User: My target is a PaaI family thioesterase from Halobacillus, and my binder is a 74-residue minibinder.

Target sequence: MRSSSSFFAHIGFNKQIDENGRLVLNLPITKELLTETGDIPTGLFSTMLDIIIGSTIAEEVQQSTSTLSLNLHYFNLKNLGPYTSTASITYRDNKIITGEGIIRNTHGEIAAKAAGTFKILSPATEGR

Starting binder: SSEIEEYFLRSGSNLAGLWMFYFGALIELKKKGDKEKTKKILEEILKVAKKYLPNNPQGQFLIKEIEEALKKIN

Predicted starting complex, target first:
Amino acid sequence: MRSSSSFFAHIGFNKQIDENGRLVLNLPITKELLTETGDIPTGLFSTMLDIIIGSTIAEEVQQSTSTLSLNLHYFNLKNLGPYTSTASITYRDNKIITGEGIIRNTHGEIAAKAAGTFKILSPATEGR
Amino acid sequence: SSEIEEYFLRSGSNLAGLWMFYFGALIELKKKGDKEKTKKILEEILKVAKKYLPNNPQGQFLIKEIEEALKKIN
Repeated sequence: MRSSSSFFAHIGFNKQIDENGRLVLNLPITKELLTETGDIPTGLFSTMLDIIIGSTIAEEVQQSTSTLSLNLHYFNLKNLGPYTSTASITYRDNKIITGEGIIRNTHGEIAAKAAGTFKILSPATEGR
Repeated sequence: SSEIEEYFLRSGSNLAGLWMFYFGALIELKKKGDKEKTKKILEEILKVAKKYLPNNPQGQFLIKEIEEALKKIN
């Protein structure tokens, strides 16, 4: 059976918790993920930001989330890996939470960022 | 339904999951060269994206990327 955790590791994503308890998403980036010109595909950064924001929210609320919207800004698509990403919650109202995330390159510079709106999913919806 | 569709629905219909299948398929193509396996995976992702995310702008972008990848394989 194929799962997202299998593809997660295959792509090279790695989650860790830093010394302050904050979730960090790492991507050591490999040449198989690069465009023909050797750049980062925008879909890769958008995926990374979606994961880090969504996971940060899910960890806070202890429930699954679904992305409602994601606004993305790409600052540098040259391959300057490895990459790290973190996120924070910016607003919470019942089942709707917003967050923002950043991706930093190997030099600590911001390569991309996003702001997103997420819906908290009820376990009862899946268990019906 | 396919394994990709079932995973997509079980995971809360997350677009990031579809992107992960997409990148996983492209890595396998570059490493092993199995065009037929990659084509099948991309076509399945495409079906799921068109079925559930036809009006989602990020879903539309993924659809475009898959269609371009399929053209290069064919």

What is the site like?

Advisor: It is largely helical. Target Phe7, Phe8, Ile11, Leu33, Pro41, Leu44 and Ile51 form a hydrophobic surface, bordered by polar residues such as His10, Glu32, Thr42 and Ser66. The binder lays its second helix across the site, using Ala16, Trp19, Met20, Phe21, Phe23 and Ile27. All structures and binding effects here are computed, not measured. Each mutant is compared with the template, meaning the best design so far.

User: Briefly, what does Leu26Ile do to binding?

Advisor: It improves predicted binding and enters the template. In helix 2, binder Leu26 has no stable target contact, while isoleucine just grazes target Glu32. So light a touch hardly explains the gain.

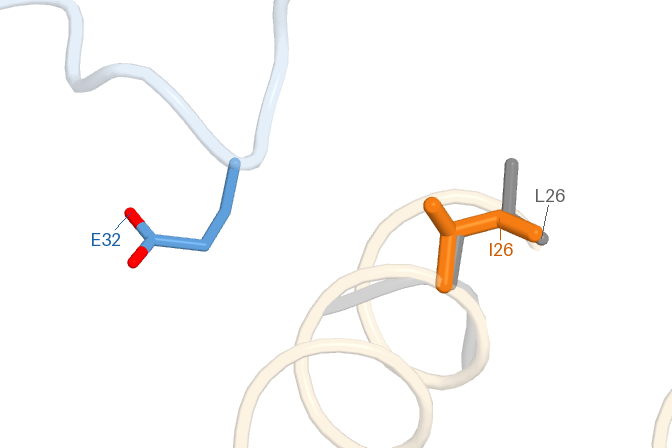
Leu26Ile near target Glu32, with the old side chain gray, the new one orange and target residues blue. In every panel, a dashed line is a polar contact in that particular model; the text goes by what most predictions agree on, which may be fewer bonds.

User: Is complex formation favoured or disfavoured by Lys32Asp?

Advisor: Disfavoured, in the prediction. Neither residue at this helix 2 position holds a target contact, but binder Lys30 loses a hydrogen bond to the target's Leu34 backbone, and binder Lys31 leaves target Glu32. The charge reversal may act through these neighbours.

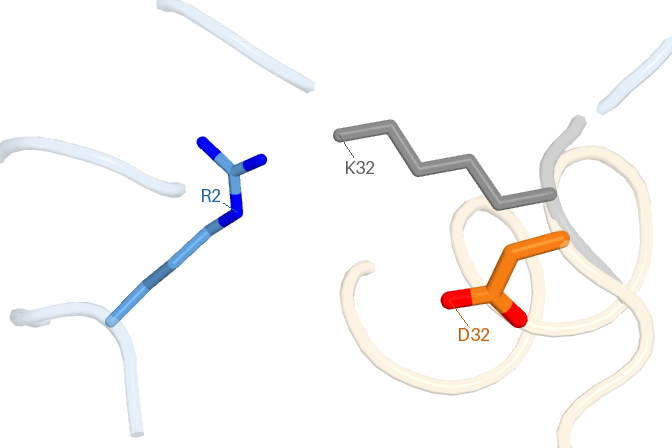
Lys32Asp, with target Arg2.

User: Would Asn14Thr, Phe21Leu and Glu28Pro together help or hurt the interaction?

Advisor: They are predicted to hurt it badly. Binder loop residue 14 loses its hydrogen bonds to target Thr67, and residue 28 loses its bond to target His10, though Leu21 still rests against target Phe7. Proline may also distort helix 2, but no single mutation can be blamed.

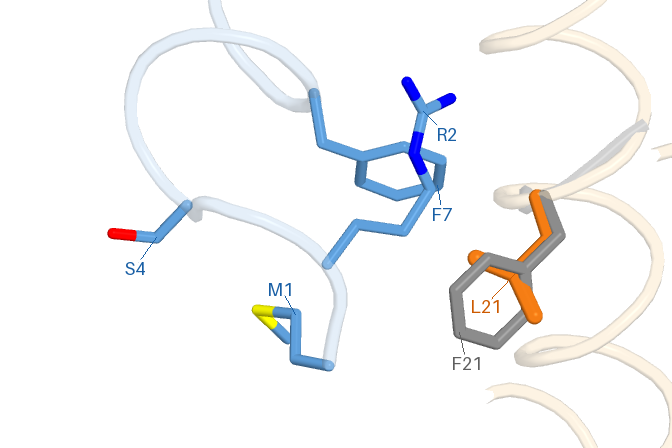
Phe21Leu, with target Met1, Arg2, Ser4 and Phe7.

User: What would you expect from Met20Phe?

Advisor: Expect much weaker binding. Binder Met20 nestles among target Phe8, Ile11 and Ile51. Phenylalanine keeps these partners and adds target Phe13, yet a rigid ring probably fits this hollow less comfortably than flexible methionine.

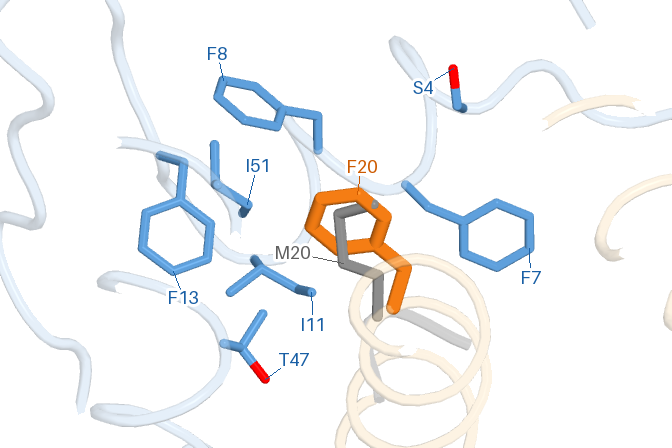
Met20Phe among target Phe8, Ile11, Phe13 and Ile51.

User: Should I prioritize a mutant with Tyr7Ser, Ala16Gly and Lys31Gln?

Advisor: No, predicted binding falls sharply. Binder residues 7 and 31 go from packing against target Ser4 and Glu32, respectively, to skimming them. Residue 16 trades packing against target Asp50 for a backbone hydrogen bond, while binder Phe61 gains contact with target Thr42. Thinner packing and glycine's tendency to loosen helices could both contribute.

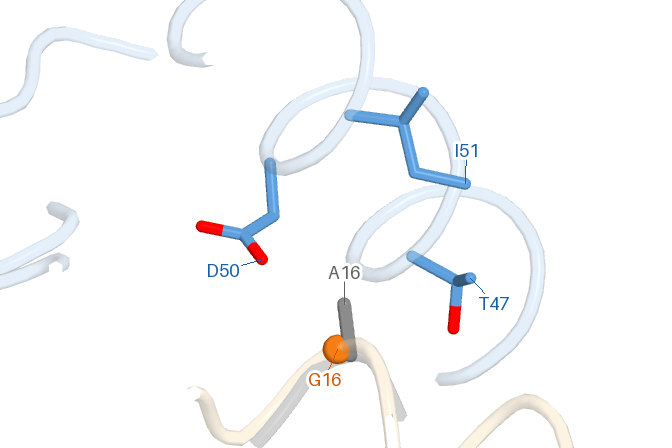
Ala16Gly, with target Thr47, Asp50 and Ile51.

User: In brief, how does Tyr7Glu affect binding?

Advisor: It improves modelled binding and joins Ile26 in the template. In helix 1, the tyrosine lies against target Ser4, whereas glutamate has no lasting contact in this model. The contacts leave the gain unexplained.

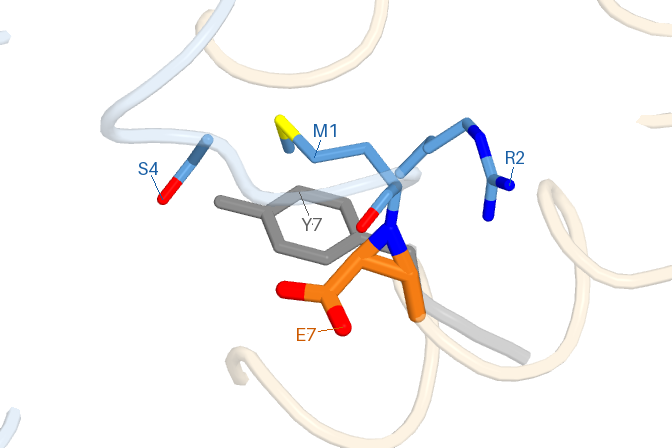
Tyr7Glu, with target Met1, Arg2 and Ser4.

User: Does Met20Phe favour or disfavour the complex on this template?

Advisor: It strongly disfavours the predicted complex. The ring exchanges target Phe8 for Phe13 and Thr47, and binder Gly12 and Asn14 lose their hydrogen bonds to target residues 65 to 67. Accommodating the ring may shift the binder.

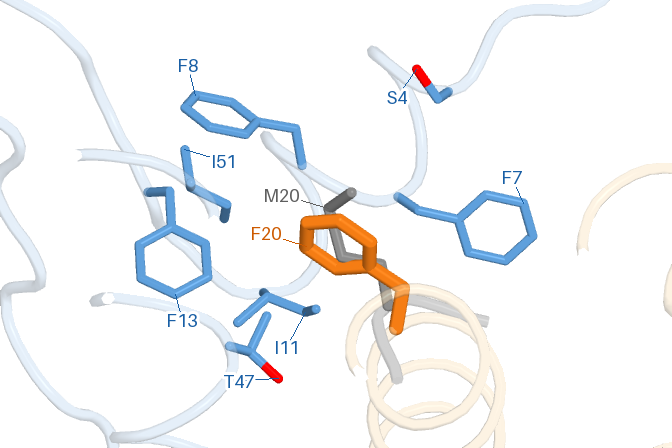
Met20Phe, with target Phe8, Ile11, Phe13, Thr47 and Ile51.

User: Would Phe23Tyr help or hurt?

Advisor: Hurt, by the prediction. Binder Phe23, in helix 2, sits among target Ile11, Leu33, Pro41, Gly43 and Leu44. Tyrosine keeps them all and hydrogen bonds to the Leu44 backbone, but burying its hydroxyl may cost more than that bond repays.

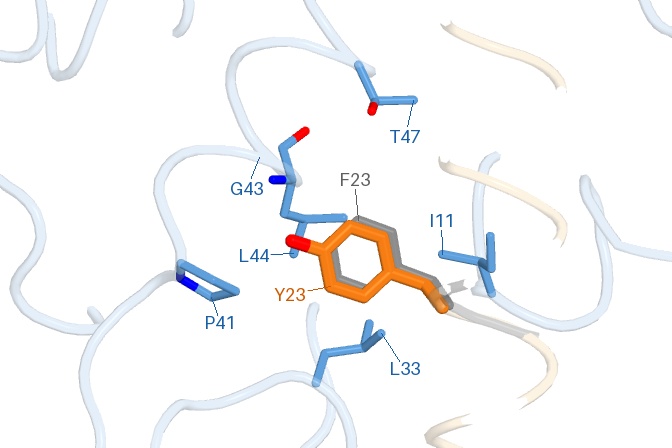
Phe23Tyr among target Ile11, Leu33, Pro41, Gly43 and Leu44.

User: What should I expect from Met20Leu, Phe23Gln and Ile27Phe?

Advisor: Expect far weaker binding. The original binder residues all meet target Ile11 and cover the hydrophobic surface around it. The mutant cannot be placed reliably, so its contacts are unknown. Reshaping this patch while making it more polar plausibly spoils the fit.

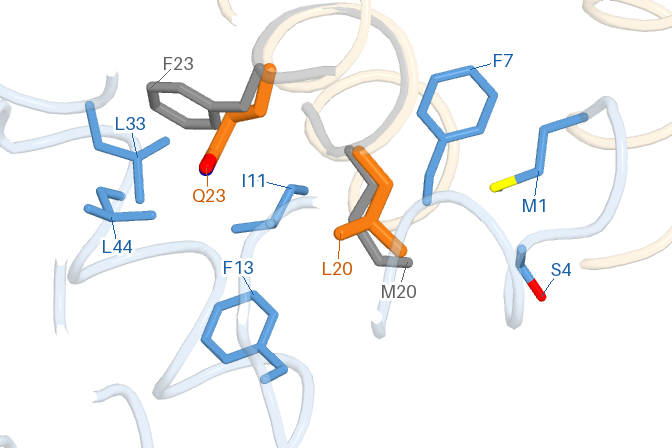
Met20Leu and Phe23Gln laid onto the template's pose, with target Ile11, Leu33 and Leu44.

User: Is Met20Ser with Ile26Tyr and Gln58Met worth prioritizing?

Advisor: No, computed binding drops steeply. In the template, Met20 fills its hollow, Ile26 brushes target Glu32, and Gln58 in helix 4 meets target Leu72. No trustworthy arrangement emerges for the mutant. Small, polar serine may leave the hollow empty, though its effect is not isolated.

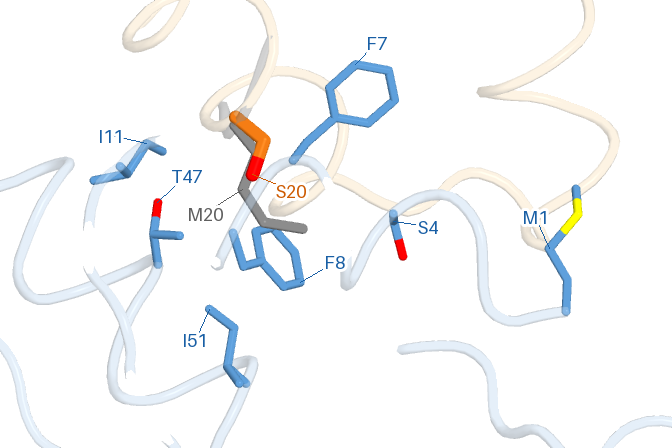
Met20Ser, with target Phe8, Ile11 and Ile51.

User: Briefly, Gly12Ser and binding?

Advisor: It greatly impairs predicted binding. The backbone hydrogen bond from binder Gly12 to target Ser66 gives way to faint contact with target Ser66 and Leu121. Binder Asn14 also loses its bonds to the target backbone at Thr65 and Thr67. This loop may need a shape that glycine adopts more easily.

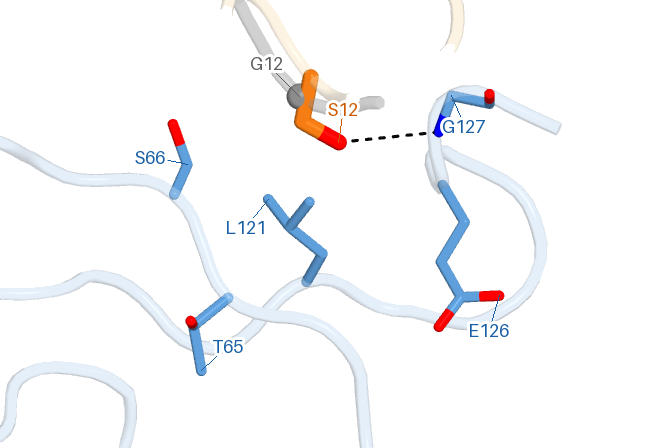
Gly12Ser, with target Thr65, Ser66 and Leu121.

User: Is complex formation favoured or disfavoured by Phe8Arg?

Advisor: Disfavoured, as modelled. Binder Phe8 in helix 1 has no persistent target contact, and arginine only grazes target Leu121. However, binder Gly12 and Asn14 lose their hydrogen bonds to the target, suggesting that the phenylalanine helps position that loop.

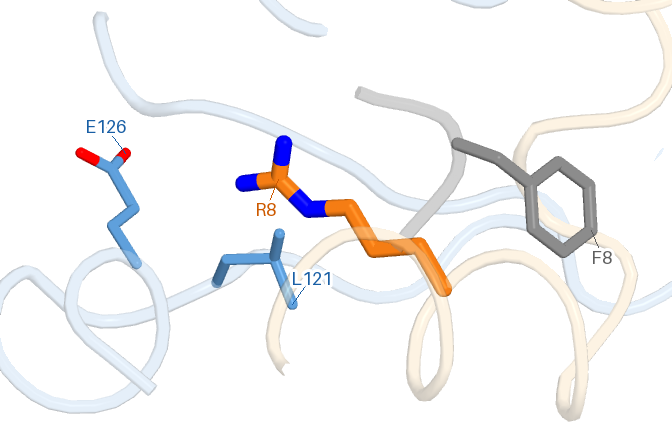
Phe8Arg, with the old binder laid onto the new pose beside target Leu121 and Glu126.

User: Would Gln58Met alone help or hurt?

Advisor: It is predicted to hurt. Glutamine leans on target Leu72, while methionine merely skims target Ser46 and Tyr74. Binder Asn14 also loses its bond to target Thr65, and binder Phe21 its contact with target Met1. A polar side chain may suit this spot better.

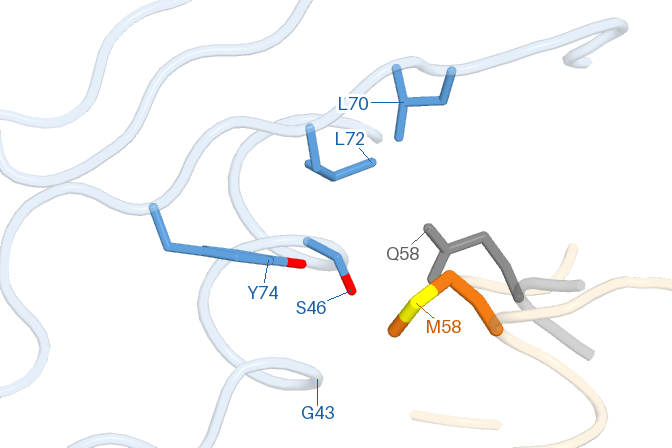
Gln58Met, with target Ser46, Leu72 and Tyr74.

User: What would you expect from Lys30Arg, Phe61Glu and Glu65Asp?

Advisor: Expect stronger binding, probably, and all three enter the template. Arg30 preserves lysine's hydrogen bonds to the target backbone at Glu32 and Leu34. In helix 4, Glu61 hydrogen bonds to target Thr42, which phenylalanine only brushes, and residue 65 has no stable contact either way. The new bond is a plausible contributor, but it is not isolated. The gain comes despite binder Asn14 losing its bonds to the target backbone.

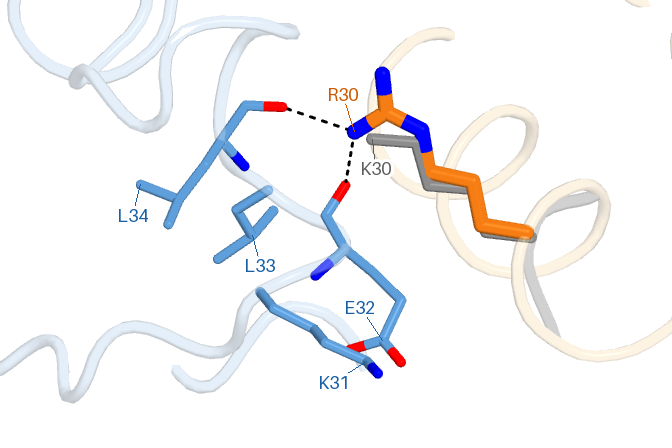
Lys30Arg, with target Lys31, Glu32, Leu33 and Leu34.

User: Should I prioritize Met20Phe with Lys37Glu and Glu68Lys?

Advisor: No, predicted binding falls. Binder residues 37 and 68, in helices 3 and 4, hold no target contact before or after. Phe20 adds target Phe13 and Thr47, and helix 4 gains some packing, but binder Ala16 and Ile27 part from target Asp50 and Glu32, respectively. Helix 2 may sit less well.

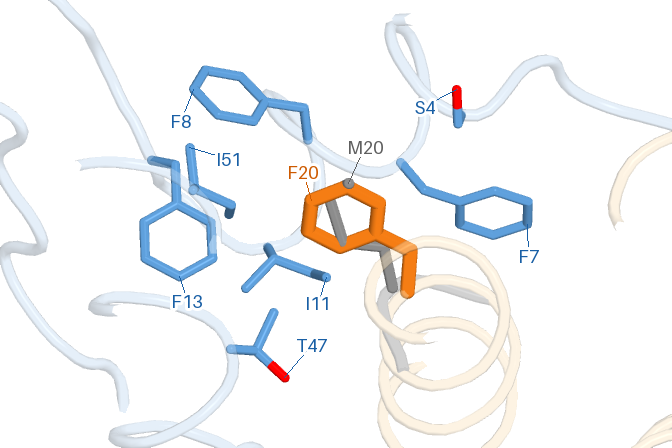
Met20Phe beside target Phe8, Ile11, Phe13, Thr47 and Ile51.

User: In short, what does Met20Phe alone do here?

Advisor: It impairs predicted binding, even without the charge swaps. The ring adds target Ser4, Phe13 and Thr47, and binder Glu61 and Lys72 gain contacts, but binder Ala16 again leaves target Asp50. More contacts need not mean a better fit.

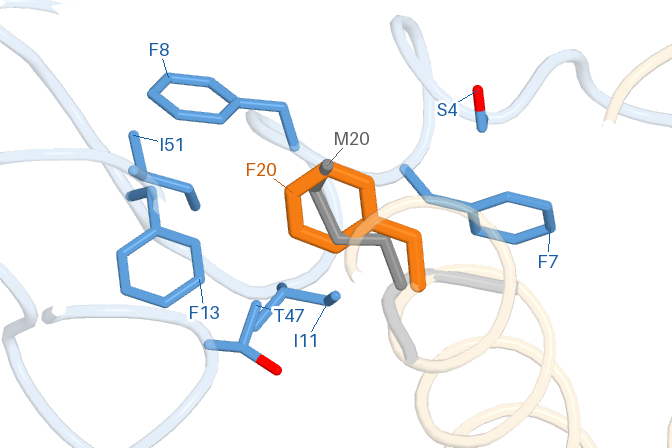
Met20Phe, with target Ser4, Phe8, Ile11, Phe13, Thr47 and Ile51.

User: Does Gln58Met favour or disfavour the complex on this template?

Advisor: It disfavours the modelled complex. Methionine now keeps target Leu72 and adds Ser46, but binder Glu7 loses a hydrogen bond it makes to target Ser4 in this template, and binder Ile27 leaves target Glu32. Losing Leu72 therefore cannot explain both results for this mutation.

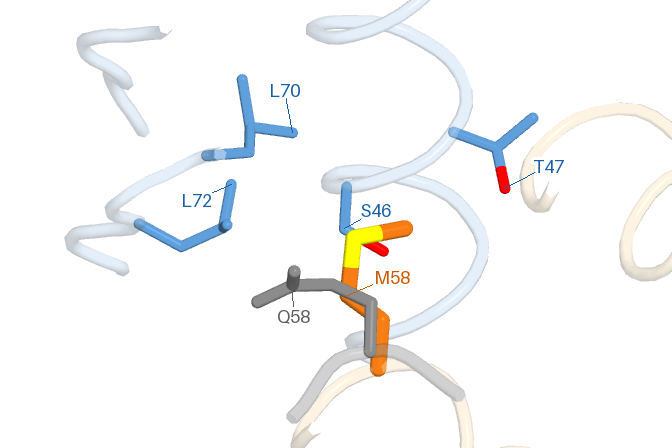
Gln58Met, with target Ser46, Thr47, Leu70 and Leu72.

User: Would Lys32Asp help or hurt now?

Advisor: Neither, really: predicted binding is about the same, and the template keeps lysine. Neither side chain engages the target, although binder Glu61 gains a bond to the target's Gly43 backbone. The neighbouring contacts survive this time, so the earlier penalty seems to depend on context.

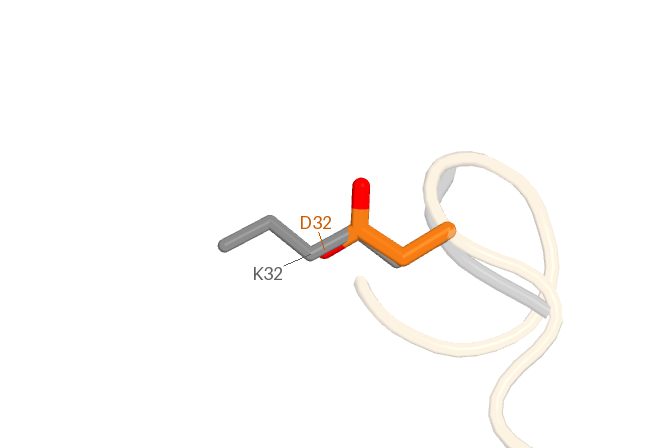
Lys32Asp, with no target residue close enough to draw.

User: Which design is best overall, and what does this target want?

Advisor: The best carries Tyr7Glu, Leu26Ile, Lys30Arg, Phe61Glu and Glu65Asp. Its predicted binding is far better than the starting design's, and its interface is modelled with confidence.

Final binder: SSEIEEEFLRSGSNLAGLWMFYFGAIIELRKKGDKEKTKKILEEILKVAKKYLPNNPQGQELIKDIEEALKKIN

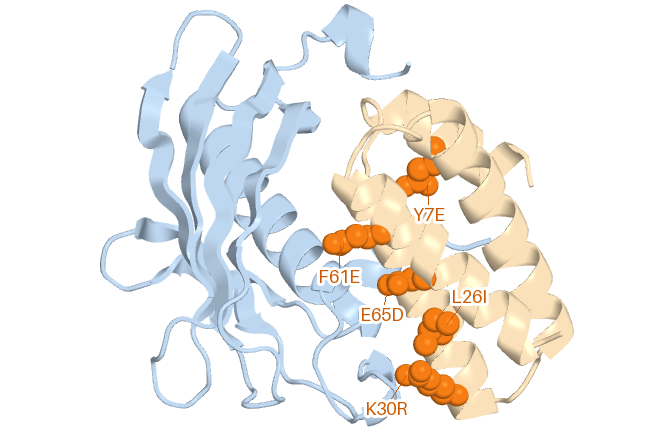
The whole final complex, with the target pale blue, the binder pale orange and side chains that differ from the start as orange spheres.

The predictions favour a hydrophobic face on helix 2, with flexible Met20 against target Phe8, Ile11 and Ile51, and Phe23, free of any hydroxyl, beside target Leu33 and Leu44. Binder Ala16, Trp19, Phe21 and Ile27 complete that face, though none is varied alone.

Around it, they favour glycine at binder position 12, phenylalanine at 8, glutamine at 58, isoleucine at 26 and glutamate at 7. Arg30 bonding to the target backbone, Glu61 bonding to target Thr42, and Asp65 are supported as a set.

They argue against phenylalanine at 20, tyrosine at 23, serine at 12, arginine at 8 and methionine at 58. Combined mutants also suggest avoiding glycine or proline within helix 2, and polar residues at the centre of its binding face.